# Minibinder designs against a lipocalin-like domain-containing protein

The target is a lipocalin-like domain-containing protein from Hymenobacteraceae.

Target sequence: MKNLLLLFLIITVFFGCKEDREEERLMKMKVALSNDWQVHSIKVTDPAKFRSTSTLNECGYYKNWSFKDTGYFSFIEDAKCNPYNYLHAGSWKIEGGKYLKVDWKEVTHDTPGGEMRFTIEEVSADSLKLTEEHLIWDDELRTTHRGLRKWTFIRK

Starting minibinder: GRSVNLREVLRDGSAPIADGARVAVDPEKLDDGRLRVTLVFSRPVNFRRFVVVTRDGEEIKLRREGSDRTATVYVPASDDVDARLAELRLEELD

Structure prediction before any mutation:
């Protein structure tokens, strides 16, 4: 009986140590991500055509992003793309230890919201890099194929 | 012309719409019980000239998604995504 109790205690401690390291890593990611960010570049990579294009400064809703440590998310469009100053706000979280999920809606008009899900490629005090699947229109196939949209941010 | 069924769009890869453009569709089930329906146009369009209409006649506005040719709508998810898409039509407004 004492040996079984000791075995249970050892197993419990071992699993607790693994959970603590993962929690610490996730917390460090959350702390770094919890900032105000300015979009630096947006690059769409089309591996089927061996091409990539940059779409910096398009009206894309994503000029300035804000992540609060409370889980609050908001973004501000470029002024020329949001002449009515619509507000976009919602929530964010990190899933599976490496995916950033963002849910938001247009607050001023109660318009149905959206969701974005990114792979976190890099997050540090000054830099954020995110990648997502992106659907690319293919004129030759007259349909879409999958590429990647790569976002780089600098801390404001 | 001015109305296309989204299951047929997915089945065919794309479908024609007015002015020589085409539209493709990509559905994705979300963890929160919604289906995200992404519409990709062959060229930039004015999204206000389109709506997605449900079987019950509800009109759902398109939300621009990062460009002038990509938009999304959100509907309740179903175990049968094709059947859900069959209930949806993209309609052009006059």
């Amino acid at each position: 009986m004492k040996n079984l109790l000791l075995l249970f205690l050892i197993i419990t401690v071992f699993f607790g140590c693994k959970e603590d390291r993962e929690e610490e890593r996730l917390m460090k990611m959350k702390v770094a991500l919890s900032n105000d960010w300015q979009v630096h570049s947006i690059k769409v990579t089309d591996p089927a055509k061996f091409r990539s294009t940059s779409t910096l400064n398009e009206c894309g809703y994503y000029k300035n992003w804000s992540f609060k440590d409370t889980g609050y998310f908001s973004f501000i469009e470029d002024a020329k793309c949001n002449p009515y100053n619509y507000l976009h706000a919602g929530s964010w979280k990190i899933e599976g230890g490496k995916y950033l999920k963002v849910d938001w809606k247009e607050v001023t008009h109660d318009t149905p919201g959206g969701e974005m899900r990114f792979t976190i490629e890099e997050v540090s005090a000054d830099s954020l890099k995110l990648t997502e699947e992106h659907l690319i229109w293919d004129d030759e196939l007259r349909t879409t194929h999958r590429g990647l949209r790569k976002w780089t941010f600098i801390r404001k | 012309g001015r109305s296309v069924n989204l299951r047929e769009v997915l089945r065919d890869g794309s479908a024609p719409i007015a002015d020589g453009a085409r539209v493709a569709v990509d559905p994705e089930k979300l963890d929160d019980g919604r289906l995200r329906v992404t519409l990709v146009f062959s060229r930039p369009v004015n999204f206000r000239r389109f709506v997605v209409v449900t079987r019950d006649g509800e009109e759902i506005k398109l939300r621009r998604e990062g460009s002038d040719r990509t938009a999304t709508v959100y509907v309740p998810a179903s175990d049968d995504v094709d059947a859900r898409l069959a209930e949806l039509r993209l309609e052009e407004l006059d």

All structures and binding effects here are computational predictions, and none comes from experiment.

## The binder's strands and flanking loops

On the matter of R34K, predicted binding is about the same as for the starting design, our initial reference. Binder Arg34 forms a salt bridge with target Asp103, while lysine finds no lasting partner. The bridge seems dispensable, and the reference stands.

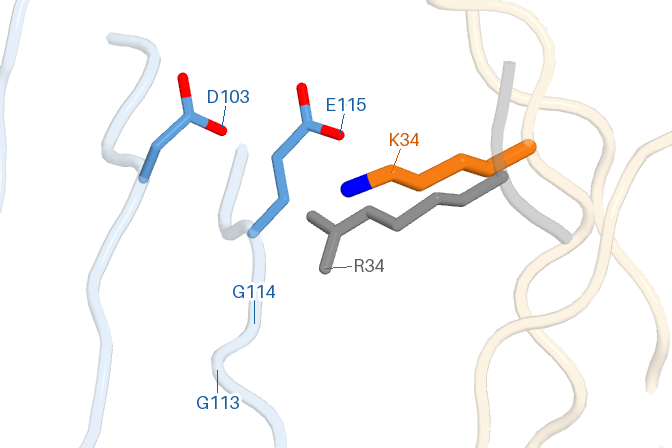
R34K near target Asp103 and Glu115, with the old side chain gray, the new one orange and target residues blue. Only one of the repeated predictions is pictured each time, with dashes for its possible hydrogen bonds; the text counts only contacts that most of the models share.

The D31E, R63L variant shows essentially unchanged binding in the model, and neither mutation is kept. Glu31 no longer sits near the like-charged target Glu95 as Asp31 does. Binder loop residue 63 trades a hydrogen bond to target His88 for packing against Trp104, Gly113 and Gly114, perhaps an even exchange.

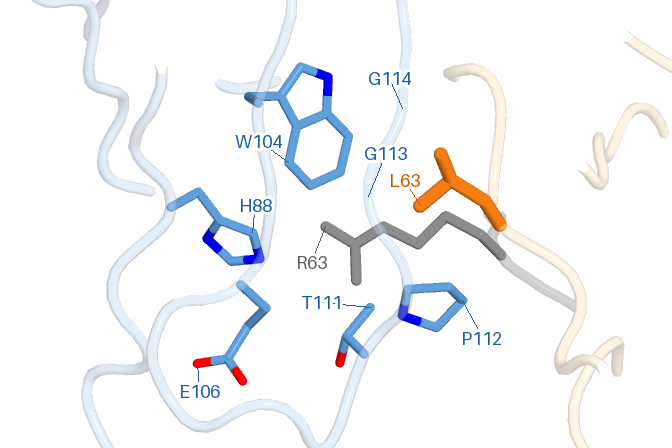
R63L among target His88, Trp104, Gly113 and Gly114.

Our model suggests that D32R, T38Q and Y74I together hinder recognition of the target, so they are dropped. Arg32 removes an acid from beside target Asp103 and Glu115, and Gln38 lies against target Leu135 as threonine does. The likelier cost is on strand 7, where binder Tyr74 rests on target Gly113 and Gly114 and hydrogen-bonds to the Glu115 backbone. The shorter isoleucine does neither, and binder Arg36 also loses its bond to that backbone.

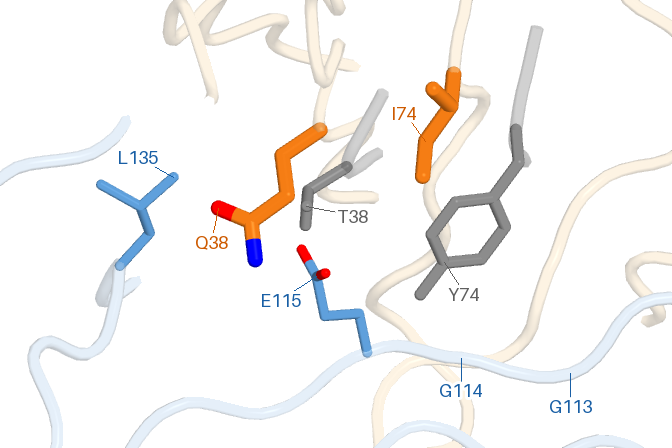
Y74I and T38Q with target Gly113, Gly114, Glu115 and Leu135.

Following D26E, R64P and T70G, this binder is expected to hold the target about as tightly as the reference, which stays. On strand 3, Glu26 preserves the packing on target Leu135 and the salt bridge to Arg146, so either acid appears to serve. Binder residue 64 only grazes the target as arginine or proline, and residue 70 makes no steady contact in either form.

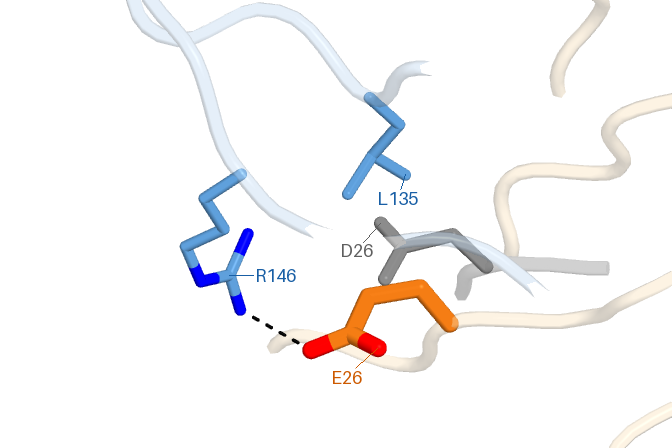
D26E beside target Leu135 and Arg146.

## The binder loop facing target Gly113 and Arg149

With R63N and E65Q, predicted binding improves, and this design becomes the reference. Binder residue 63 gives up its bond to target His88, and the compact asparagine settles against Gly113 and hydrogen-bonds to its backbone. Gln65 makes only light contacts but removes a negative charge near target Glu115. Binder Gly66 also gains backbone bonds to target Tyr62 and Arg149. The loop seems better seated, though neither mutation can be credited alone.

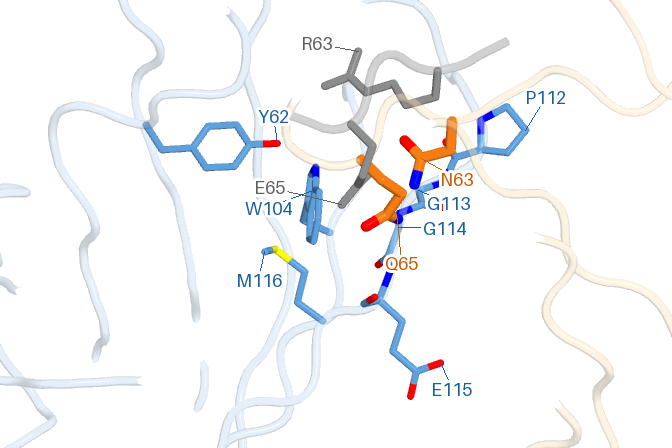
R63N and E65Q near target Tyr62, Trp104, Gly113 and Glu115.

The S67D variant shows better computed binding and takes over as the reference. Binder Ser67 merely brushes target Glu58, Cys59 and Gly60, whereas aspartate forms a salt bridge with Arg149. That charge pair probably outweighs the loss of the backbone bond from binder Gly66 to the same arginine.

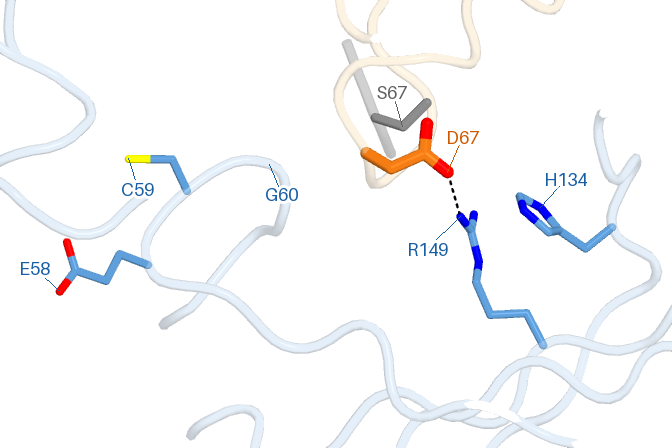
S67D with target Glu58, Cys59, Gly60 and Arg149.

The model indicates that Q65D with R69M severely hinders recognition, and both are discarded. Binder residue 65 keeps its backbone bond to target Arg149, and residue 69 stays at the fringe of Trp137. However, binder Arg64 loses a salt bridge to target Glu77 that is present in the reference. Both mutations make the loop more negative, which may suit the acidic target surface nearby poorly.

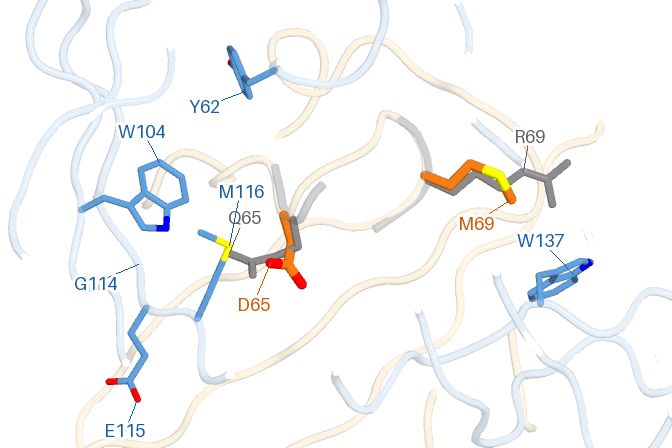
Q65D and R69M with target Tyr62, Glu115, Met116 and Trp137.

After R48V, N63W and D67S, the binder is predicted to bind much less tightly, so the reference is retained. Val48 loses arginine's faint contact with target His109. Trp63 lies on target Thr111 in place of asparagine's bonds to the Pro112 and Gly113 backbone, and Ser67 cannot pair charges with Arg149. The pose shifts, and binder Arg64 and Gln65 release target Glu77 and Arg149, suggesting that the whole loop is unseated.

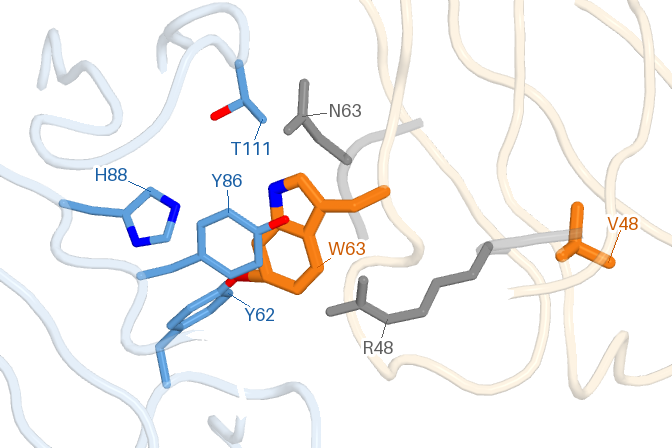
N63W and R48V near target Tyr86, His88 and Thr111, with the old binder laid onto the new pose.

As for N63R with D67S, modelled binding suffers, and the pair is not kept. Binder Arg63 leaves asparagine's backbone partners but bonds to the target Gly114 backbone and forms salt bridges with Asp103 and Glu115. Meanwhile, target Arg149 loses both the bridge from binder residue 67 and the backbone bond from Gln65. Given the earlier effect of S67D alone, reversing it is a plausible cause.

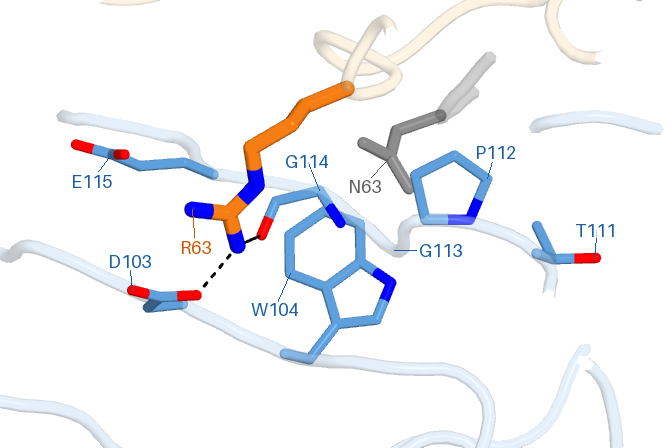
N63R with target Asp103, Gly113, Gly114 and Glu115.

The L30I, N63L variant shows poorer predicted binding and is set aside. Ile30, on strand 3, loses a marginal contact with target Glu115. Leucine's side chain cannot hydrogen-bond, and at binder position 63 it only skims target Pro112 to Gly114. Salt bridges from binder Arg34 to target Glu115 and from Arg64 to Glu77 also disappear. Leu63 is tolerated in the earlier design, so any cost here may reflect losing asparagine's bonds.

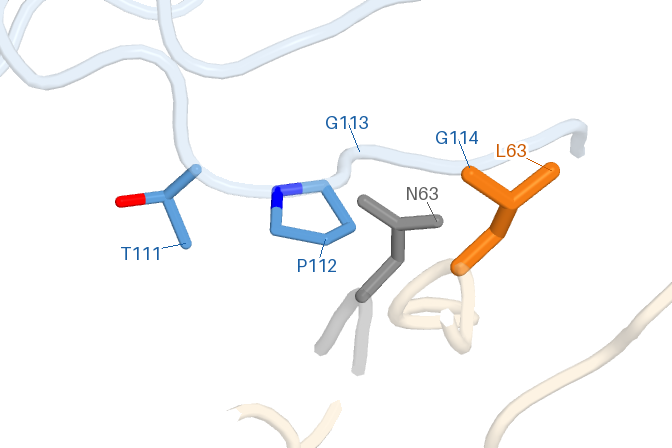
N63L beside target Thr111, Pro112, Gly113 and Gly114.

Our calculations suggest that F41M, N63I and D67Q greatly impair recognition, leaving the reference in place. Binder residue 41 hardly meets target Trp137 before or after. Ile63 packs against target Trp104 and Gly113 without asparagine's hydrogen bonds, and neutral Gln67 gives up the bridge to Arg149. Binder Asp68 picks up that arginine, but this apparently cannot compensate in a loop whose Arg64 and Gln65 also lose their bonds to the target.

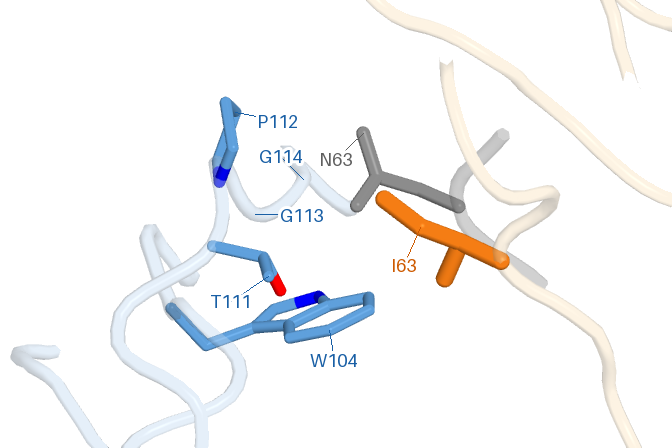
N63I against target Trp104, Pro112 and Gly113.

## Outlying strands and the contacts around target Glu115

Following I17V, this binder should bind about as tightly as the reference, according to the model. Neither side chain at this strand 2 position steadily touches the target, so trimming a methyl group probably matters little. Ile17 stays.

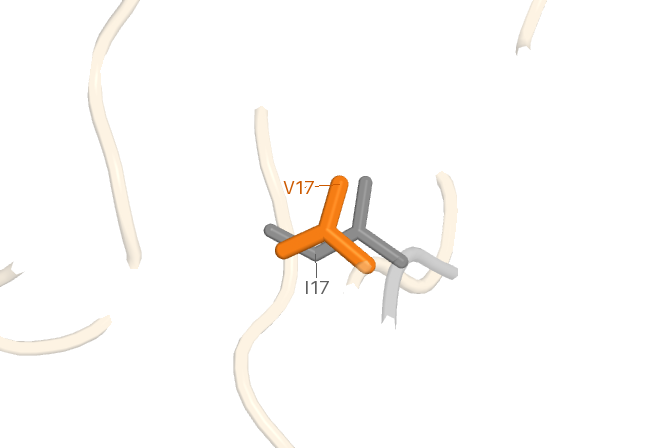
I17V, with no target residue close enough to draw.

In the case of S42F, N63Q and Y74F, predicted binding suffers greatly, and none is adopted. The model cannot place this binder with confidence, so its new contacts are unknown. In the reference, binder Ser42 sits against target Trp137, while Asn63 and Tyr74 bond to the target backbone between Pro112 and Glu115. Added bulk, a longer amide or the missing hydroxyl could each be responsible.

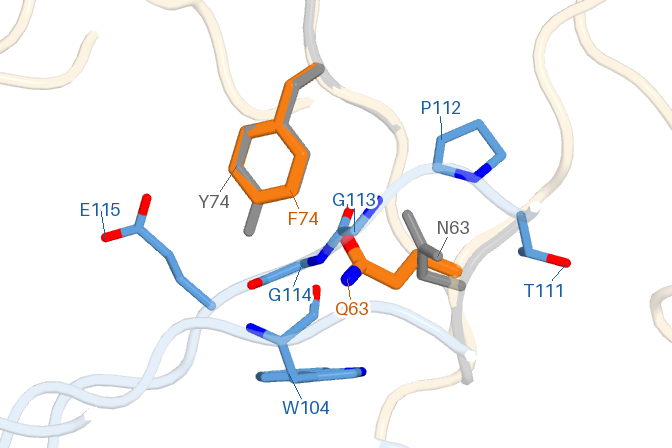
N63Q and Y74F near target Pro112 to Glu115, with the variant laid onto the earlier design's pose.

The E59R variant shows little change in computed binding and does not replace the reference. This strand 6 position has no stable target contact with either charge. Binder Asn63 loses its bond to the target Gly113 backbone, at no evident cost.

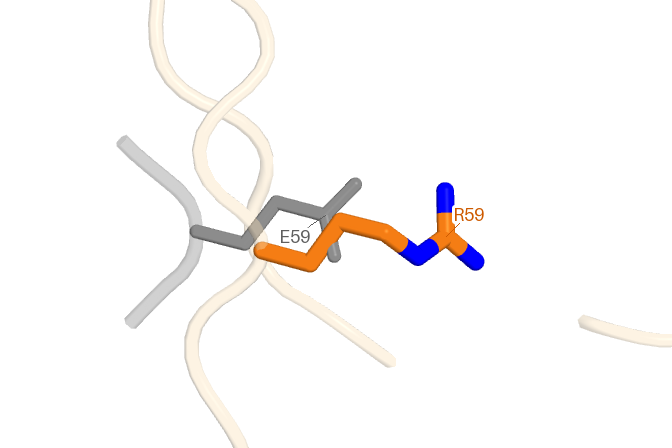
E59R, with no target residue near enough to show.

Our model suggests that T72F hinders recognition, so the reference keeps threonine. Binder Thr72, on strand 7, makes no steady contact, while phenylalanine packs against target Glu115 and the pose shifts. Binder Arg64 gains backbone bonds to target Gly113 and Glu115, and Tyr74 bonds to Glu115. However, binder Arg34 loses its bridge to Glu115 and Asn63 its bond to Gly113. The contacts alone do not explain why the balance is unfavorable.

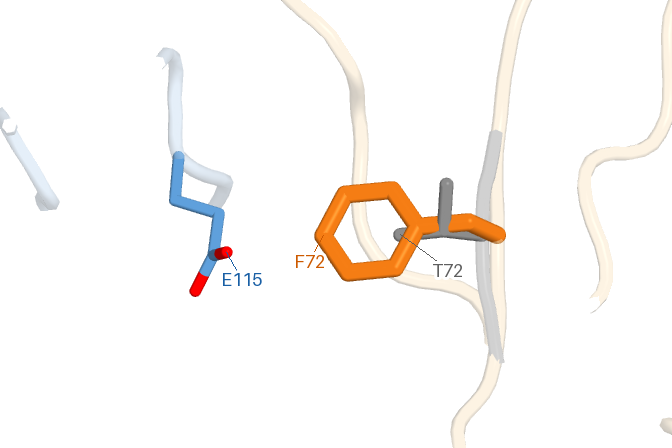
T72F at target Glu115, with the old binder laid onto the new pose.

With D26F, N63Y and G66E in place, the binder is expected to bind far less tightly, and all are rejected. Phe26 still covers target Leu135 but forfeits the salt bridge to Arg146. Tyr63 exchanges asparagine's backbone partners for bonds and packing with target His88 and Trp104. Glu66 reaches target Lys63 and Trp151, which glycine cannot do with a side chain. The lost bridge, or strain from replacing a flexible loop glycine, may outweigh these gains.

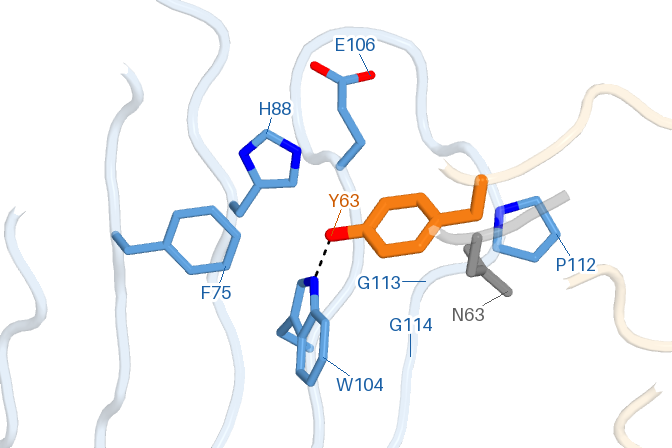
N63Y among target His88, Trp104, Glu106 and Gly113.

On the matter of E59R, N63R and T72F combined, predicted binding improves, making this the reference. Arg59 still has no steady target contact. Binder Arg63 replaces asparagine's bonds with one to the target Gly114 backbone and a salt bridge to Glu115, against which Phe72 now packs. Binder Arg36 takes over from Arg34 in bridging Glu115, Lys61 pairs with target Glu106, and Arg48 meets Asp110. E59R alone is neutral and T72F alone is unfavorable, so the gain seems to depend on the combination. Unlike the earlier N63R design, this one retains Asp67.

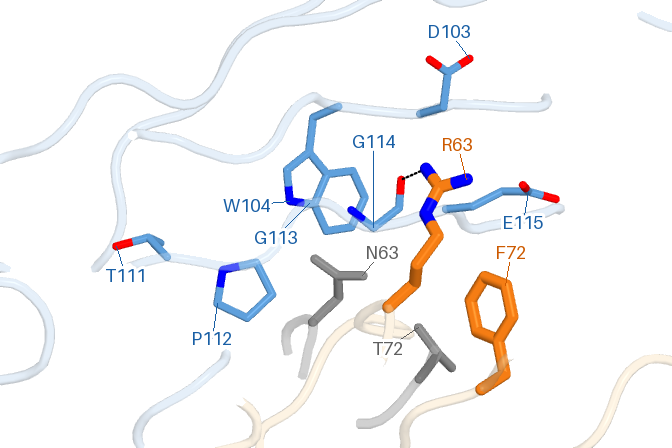
N63R and T72F with target Asp103, Gly113, Gly114 and Glu115.

## The whole interface

That last design is the best overall, with a confidently modelled interface and much better predicted binding than the start. It carries E59R, E65Q, S67D and T72F, with position 63 back at arginine.

Final minibinder: GRSVNLREVLRDGSAPIADGARVAVDPEKLDDGRLRVTLVFSRPVNFRRFVVVTRDGERIKLRRQGDDRTAFVYVPASDDVDARLAELRLEELD

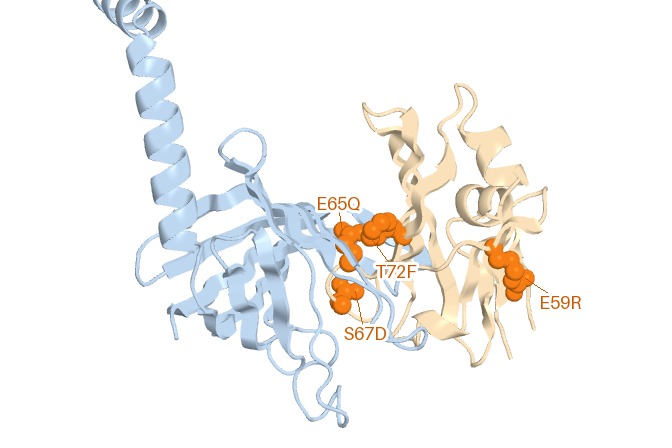
The final complex, with the target pale blue, the binder pale orange and side chains that differ from the start as orange spheres.

The predictions favor an aspartate at binder position 67 to pair with target Arg149, the only gain traced to a single mutation. Nearby, they favor neutral Gln65 over an acid and retain Arg64, which bridges target Glu77 and pairs its backbone with Gly113 and Glu115.

Around target Glu115, the favored arrangement combines binder Arg36 and Arg63 for charge with Phe72 and Tyr74 for packing, the tyrosine also supplying a hydrogen bond. Asn63 is a workable alternative alongside Thr72. Hydrophobic or aromatic residues at 63 never accompany a gain, though they are never tested alone.

On the target's Leu135 and Trp137 patch, the favored designs keep binder Ser14, Arg22, Ala24, Thr38, Val40 and Ser42, with an acid at 26 for target Arg146. Most of these are never varied, so their importance is inferred from contacts. The predictions argue against removing the acids at 26 or 67, replacing Tyr74, or adding Phe72 on its own, although only the last of these is tested in isolation.